# A nanobody against the carrier domain of LepA

The target was the carrier domain of the hybrid PKS-NRPS synthetase LepA from *Aspergillus flavus*.

Target sequence: EALSLAEGELRLVWQDVLQQTAQTGRIDSRTDFFMAGGNSLLLVKLQGAIKNAYGLSIALKDLYRCSTLGRMATLIDAEK

Starting nanobody: QVQLQESGGGLVQAGGSLRLSCAASGRTFSIKFSGWFRKAPGKEREFVAAINLSSGSTYYADSVKGRFAFSRDNAKNTVYLQMNSLKPEDTAVYYCVALTRWRDDSGYDITRLYWGQGTQVTVSS

Predicted starting complex, target first:
Amino acid sequence: EALSLAEGELRLVWQDVLQQTAQTGRIDSRTDFFMAGGNSLLLVKLQGAIKNAYGLSIALKDLYRCSTLGRMATLIDAEK
Amino acid sequence: QVQLQESGGGLVQAGGSLRLSCAASGRTFSIKFSGWFRKAPGKEREFVAAINLSSGSTYYADSVKGRFAFSRDNAKNTVYLQMNSLKPEDTAVYYCVALTRWRDDSGYDITRLYWGQGTQVTVSS
């Protein structure tokens, strides 16, 4: 269950965006944003948070396509 | 805007304990999460623990559950990581991280991650 640096950073951003909808349990590499309590509005907020935290403008369609923590972290690393 | 200073690292024998501190300064009211990551030789930096400062909820990597525990002193803007039953595989540089969120003058939410410089923990066998 060890998260990479990218996954660990992104997990904190997810937890902030998901706020009280986040489970107190695990968010791991395979966790899907929408299954963890996310929705379309929260994905827009996540897009903004990613832009703020990483300086990256990632299209919503790409975040939908890469909606698990691991895939999204890989997407972010590739855009760096 | 936020600076993080770790302390409390050192050399300890297996089975021993250490308490790490992470003191925050600057715009500390904006900190939503504080946490710890570690980098062991030959490994990628990995998540260790985090605390939601609003709710008090804590999160731990499986490898440290039951051995490591958070505490905090809100008046000093400091979080602590109590590390008990230390093992040689806990040897690493431990980094403090903070996730901040605040609303700028234009009404936009700003999310940032801040890192400390790291503190070495060495657990001898």

Residues are numbered sequentially along each chain, not by an antibody scheme. All structures and binding effects were computed rather than measured.

The site was largely helical. Nanobody framework residues F37, R45 and W115 gathered around target L5. F33 of CDR1 and L99 and R101 of CDR3 met the target between L12 and D16, while binder I110 and T111 reached a second stretch, target A49 to A53.

## L113N

L113N was predicted to impair binding severely. In the parent sequence, this CDR3 leucine lay against target E9; with asparagine, no reliable complex was obtained. The polar amide was presumably a poor substitute for a hydrocarbon surface.

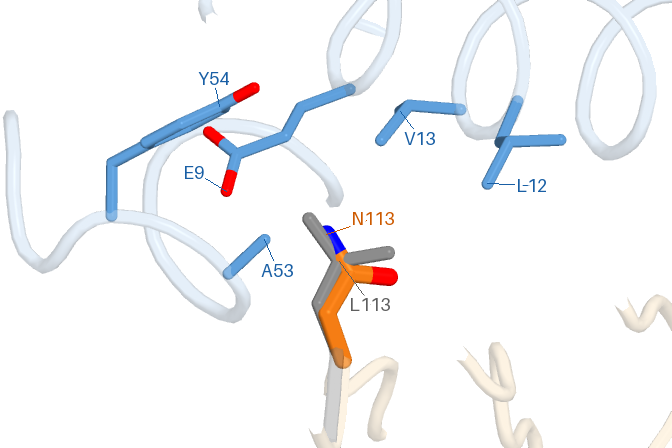
L113N laid onto the parent pose near target E9, L12, V13, A53 and Y54, with the old side chain gray, the new one orange and target residues blue. The close-ups each come from a single predicted structure, whose polar contacts are dashed; the text goes by what most predictions agree on, which may be fewer bonds.

## R101D and T111D

With R101D and T111D applied, binding was expected to weaken sharply. Binder R101 had formed a salt bridge with target D16, while T111 had touched target A49 and shared a backbone hydrogen bond with A53. The variant could not be placed with confidence. Repulsion from D16 was plausible, but the two effects were not separated.

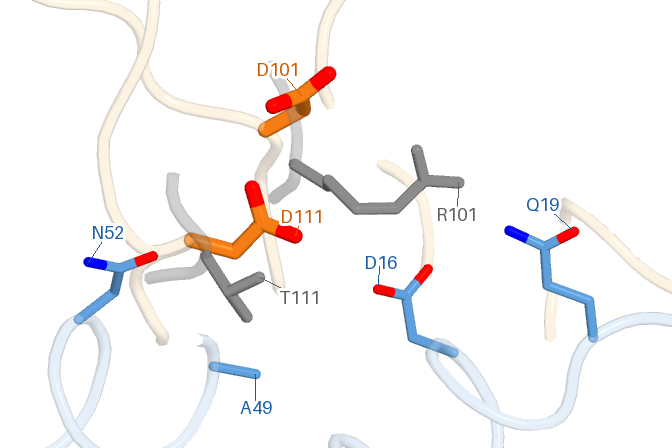
R101D and T111D laid onto the parent pose near target D16, Q19, A49 and N52.

## R101S

R101S left predicted binding far below that of the parent sequence. Serine had neither the reach nor the charge to pair with target D16, and no dependable pose emerged. Losing the arginine appeared costly even without adding a repelling charge.

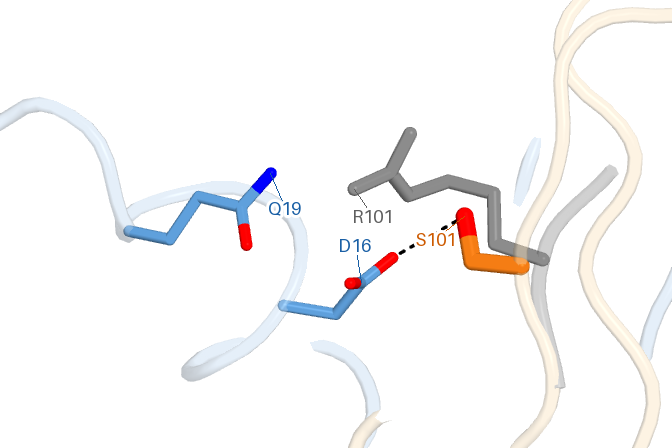
R101S beside target D16 and Q19.

## T111Q

T111Q was modelled as a much worse binder. The compact threonine had rested on target A49, near where the two backbones met, whereas the glutamine variant had no settled placement. The longer side chain may have been hard to fit there.

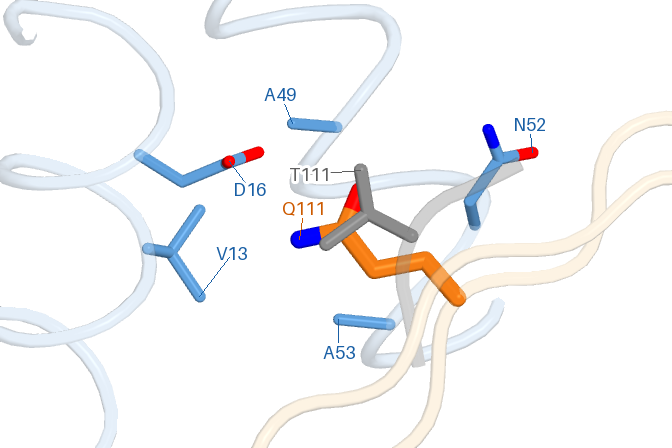
T111Q with target V13, D16, A49, N52 and A53.

## L99A

L99A was predicted to impair binding greatly. This CDR3 leucine had spanned target L12, V13 and D16, and its truncation left the pose uncertain. A methyl group was probably too small to cover the two hydrophobic residues.

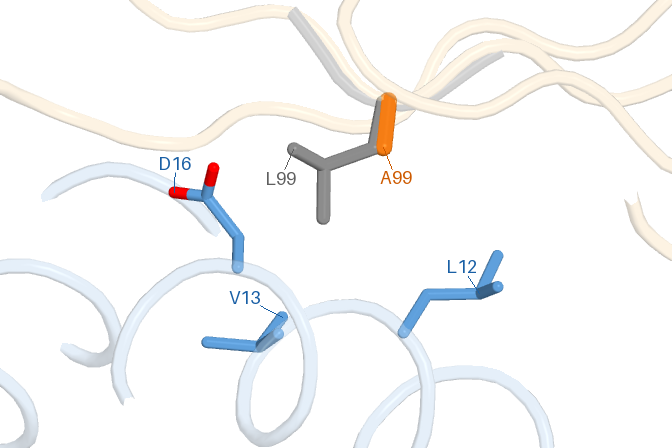
L99A laid onto the parent pose near target L12, V13 and D16.

## S34T

When S34T was applied, modelled binding strengthened, and the mutation was carried forward. Neither residue at this CDR1 position touched the target consistently, so contacts did not explain the gain. Threonine's preference for β-strands may have steadied the backbone beside binder F33.

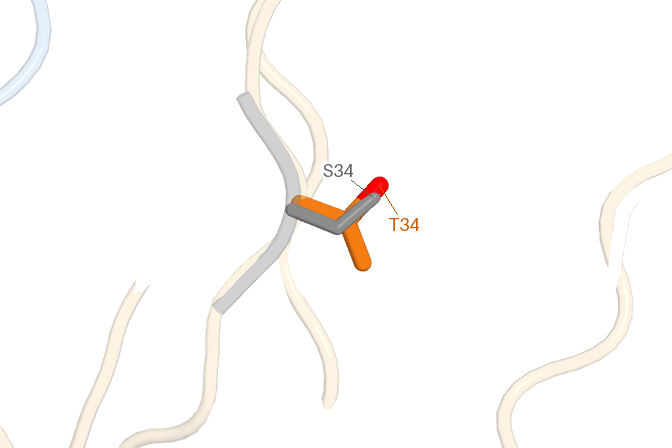
S34T, with no target residue close enough to be drawn.

## L99F

With L99F, predicted binding deteriorated steeply against the new parent sequence. Leucine's fit on target L12, V13 and D16 gave way to an unresolved complex. Phenylalanine preserved hydrophobicity, which suggested that its bulk or flat shape was at fault.

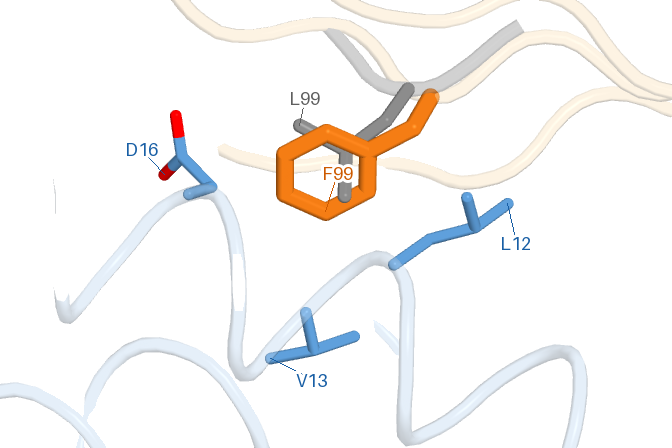
L99F beside target L12, V13 and D16.

## L99W and D109K

L99W with D109K was expected to give a far poorer binder. A large indole replaced the leucine facing target L12 and V13, and the charge was reversed at a CDR3 position that had only grazed target N52. No credible pose resulted. Crowding at position 99 would agree with L99F, although the lysine may have contributed.

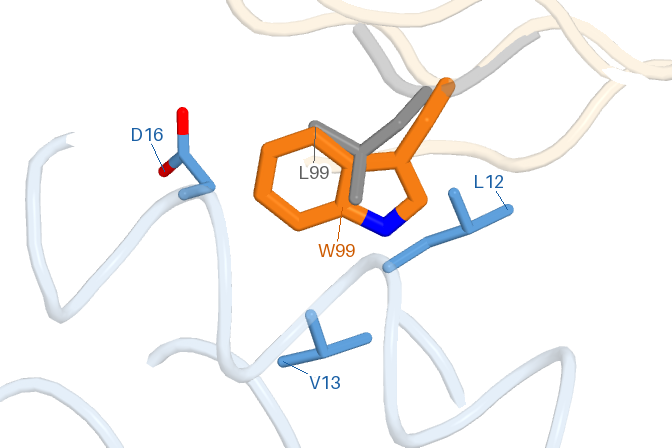
L99W beside target L12, V13 and D16.

## F33L and L113F

F33L and L113F together were predicted to impair binding substantially. Binder L33 still met target L12, Q15 and D16, and F113 reached beyond target E9 to L12, V13 and Y54. Other contacts formed too, including binder F47 with target L3.

However, binder R101 no longer packed against target D16, and T111 shifted from target A49 to A53, losing its backbone hydrogen bond to target N52. The new ring may have gained its contacts at its neighbours' expense, but neither mutation was tested alone.

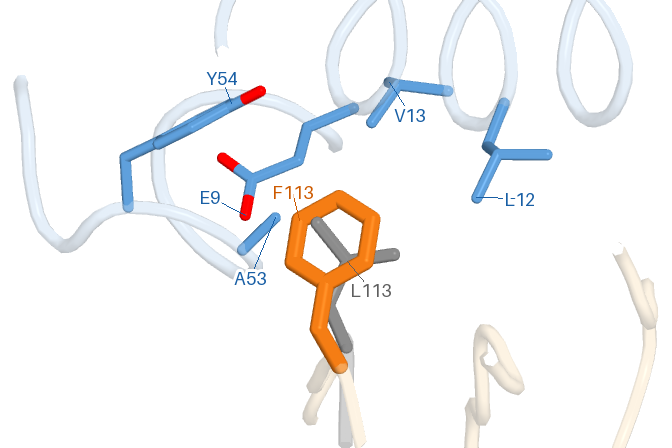
L113F among target E9, L12, V13, A53 and Y54.

## D109Y

With D109Y in place, binding was expected to weaken drastically. The aspartate had merely brushed target N52, yet the tyrosine variant yielded no trustworthy complex. So slight a contact did not explain the loss; the aspartate may have helped to shape CDR3.

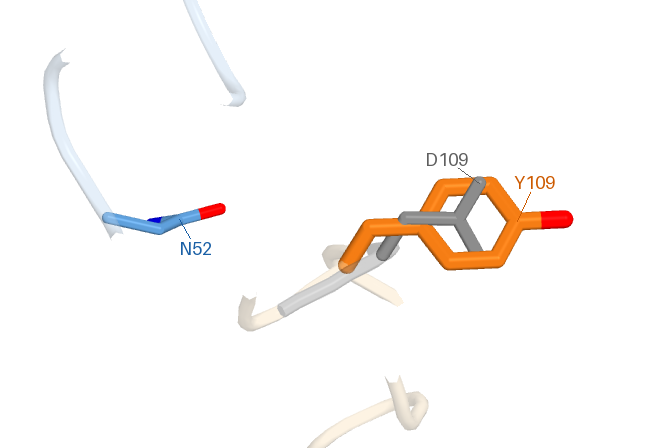
D109Y beside target N52.

## F29S and W102Y

F29S with W102Y improved predicted binding over the parent sequence, and both were retained alongside S34T. Neither position, in CDR1 and CDR3 respectively, made lasting contact with the target before or after. An indirect effect on the loops was possible, and neither mutation could be credited alone.

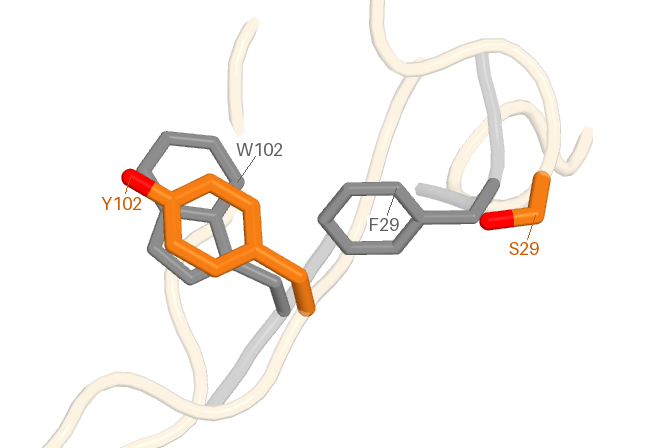
F29S and W102Y, with no target residue close enough to be drawn.

## L99M

L99M was computed to be a much weaker binder. Although hydrophobic and close to leucine in size, methionine gave no well-defined arrangement on the target. Together with the alanine and phenylalanine variants, this suggested that target L12, V13 and D16 suited leucine's branched shape as well as its volume.

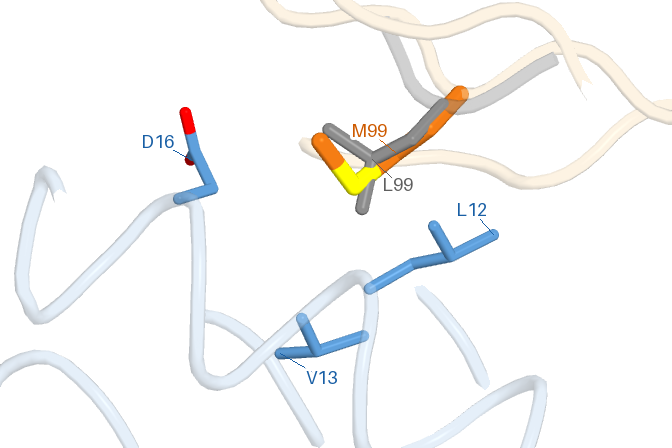
L99M beside target L12, V13 and D16.

## L113V

L113V was predicted to harm binding severely. The leucine had leaned on target E9, but the valine variant could not be reliably positioned. Since valine is nonpolar but shorter, and asparagine similar in length but polar, both reach and hydrophobicity seemed to matter.

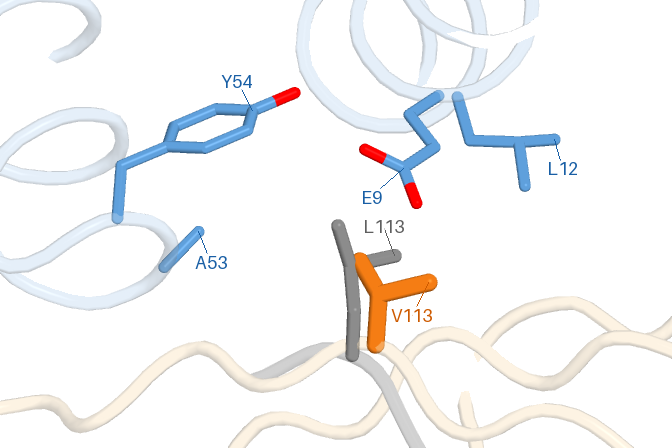
L113V with target E9, L12, A53 and Y54.

## R101L and T111D

When R101L and T111D were applied, computed binding weakened greatly. Leucine could not form the salt bridge to target D16, and aspartate put a charge where threonine had met target A49. The binding mode became uncertain. Earlier single mutations had shown both positions to be sensitive, so either change might have sufficed.

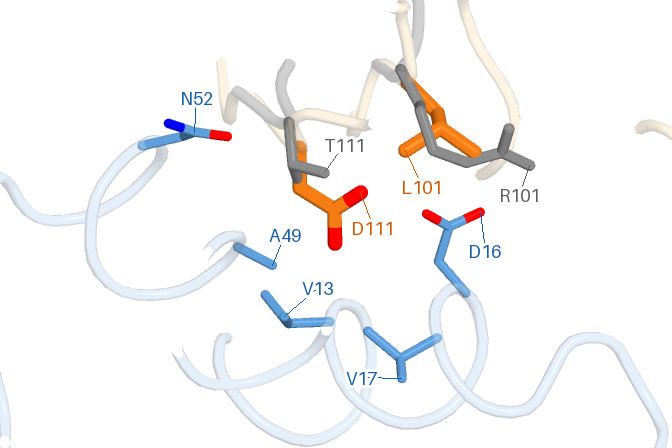
R101L and T111D laid onto the parent pose near target V13, D16, V17, A49 and N52.

## S55G

With S55G, predicted binding held about steady, and the parent sequence was kept. This CDR2 position had no persistent target contact as serine or glycine, so the hydroxyl probably contributed little.

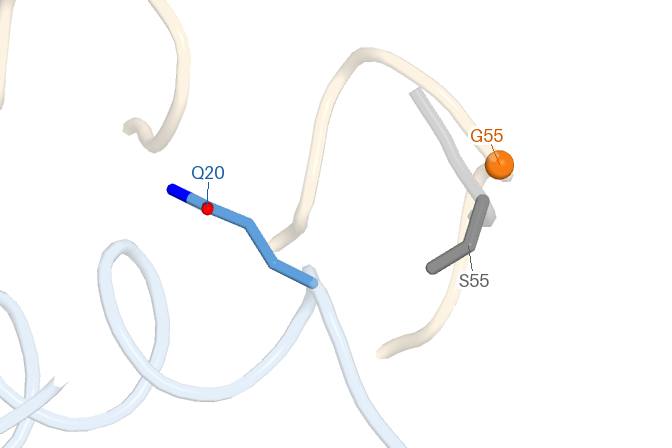
S55G near target Q20.

## T111V

T111V was modelled as a worse binder. Valine, nearly identical to threonine in shape, kept the contact with target A49 and the backbone hydrogen bonds to target N52 and A53. However, binder R101 lost its packing against target D16, suggesting that the threonine hydroxyl helped to organize CDR3.

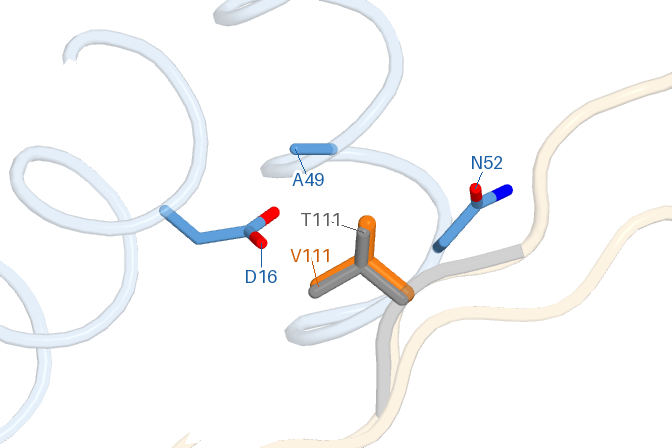
T111V with target D16, A49 and N52.

## F33H

F33H was predicted to improve binding and was carried forward. Histidine gave up phenylalanine's contact with target L12, stayed against Q15 and D16, and added a hydrogen bond to D16. A ring capable of hydrogen bonding apparently suited this polar part of the helix better.

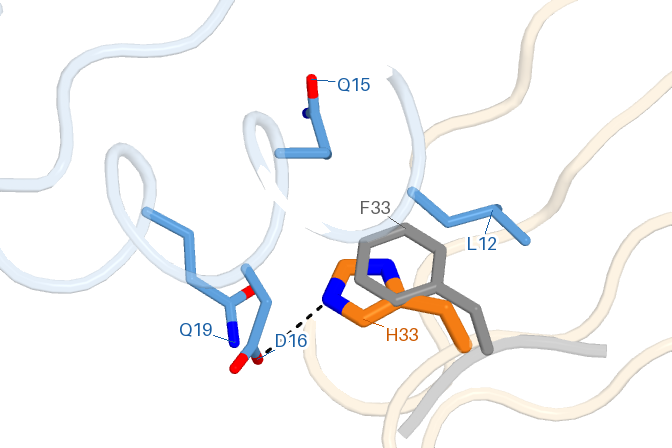
F33H with target L12, Q15, D16 and Q19.

## Y59I

With Y59I applied, binding was expected to weaken, and the mutation was not kept. Both residues at this CDR2 position lay against target R11, but three framework contacts disappeared: binder F37 with target E9, E46 with target A2, and F47 with target L3. The broad tyrosine ring may have helped to seat the framework on the target.

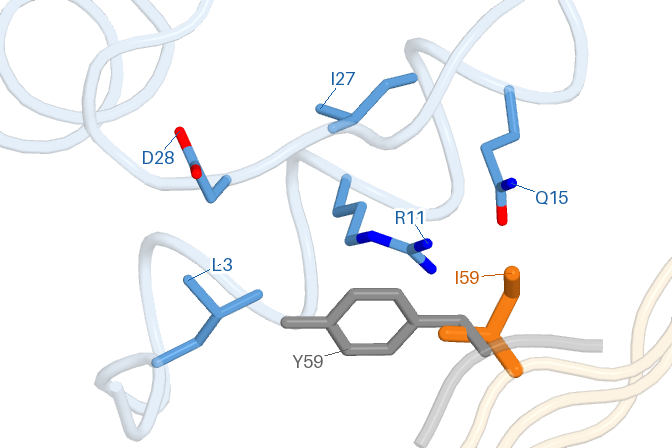
Y59I with target L3, R11, Q15, I27 and D28.

## The final design and what the target favored

The best design combined F29S, F33H, S34T and W102Y and was predicted to bind far better than the starting nanobody.

Final sequence: QVQLQESGGGLVQAGGSLRLSCAASGRTSSIKHTGWFRKAPGKEREFVAAINLSSGSTYYADSVKGRFAFSRDNAKNTVYLQMNSLKPEDTAVYYCVALTRYRDDSGYDITRLYWGQGTQVTVSS

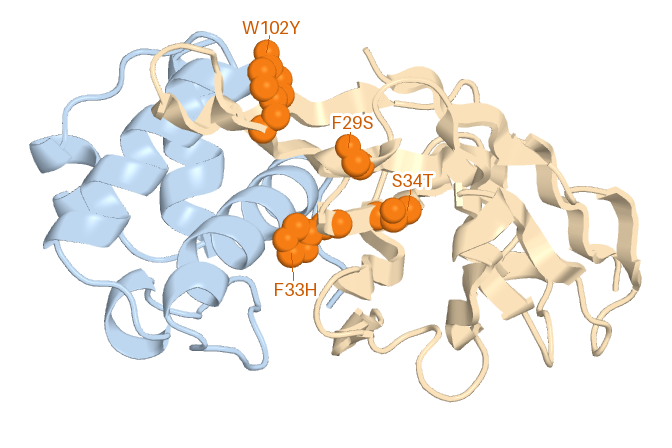
The final complex, with the target pale blue, the binder pale orange and the side chains that differ from the start as orange spheres.

In this confidently modelled complex, framework residues F37, R45, E46, F47 and W115 covered the target's N-terminal stretch, with backbone hydrogen bonds from R45 to target L5 and from F47 to target L3. These binder positions were never varied.

In CDR3, the predictions favored leucine at 99 over target L12 and V13, arginine at 101 paired with target D16, threonine at 111 beside target A49, and leucine at 113 against target E9. Elsewhere they favored histidine at 33 as a second polar partner for target D16, and tyrosine at 59 against target R11.

They disfavored reshaping either leucine, removing the arginine, lengthening residue 111 or removing its hydroxyl, and placing tyrosine at 109. The predicted gains came with the CDR3 contact residues left intact, from a more polar ring at 33 and from mutations outside the contact surface.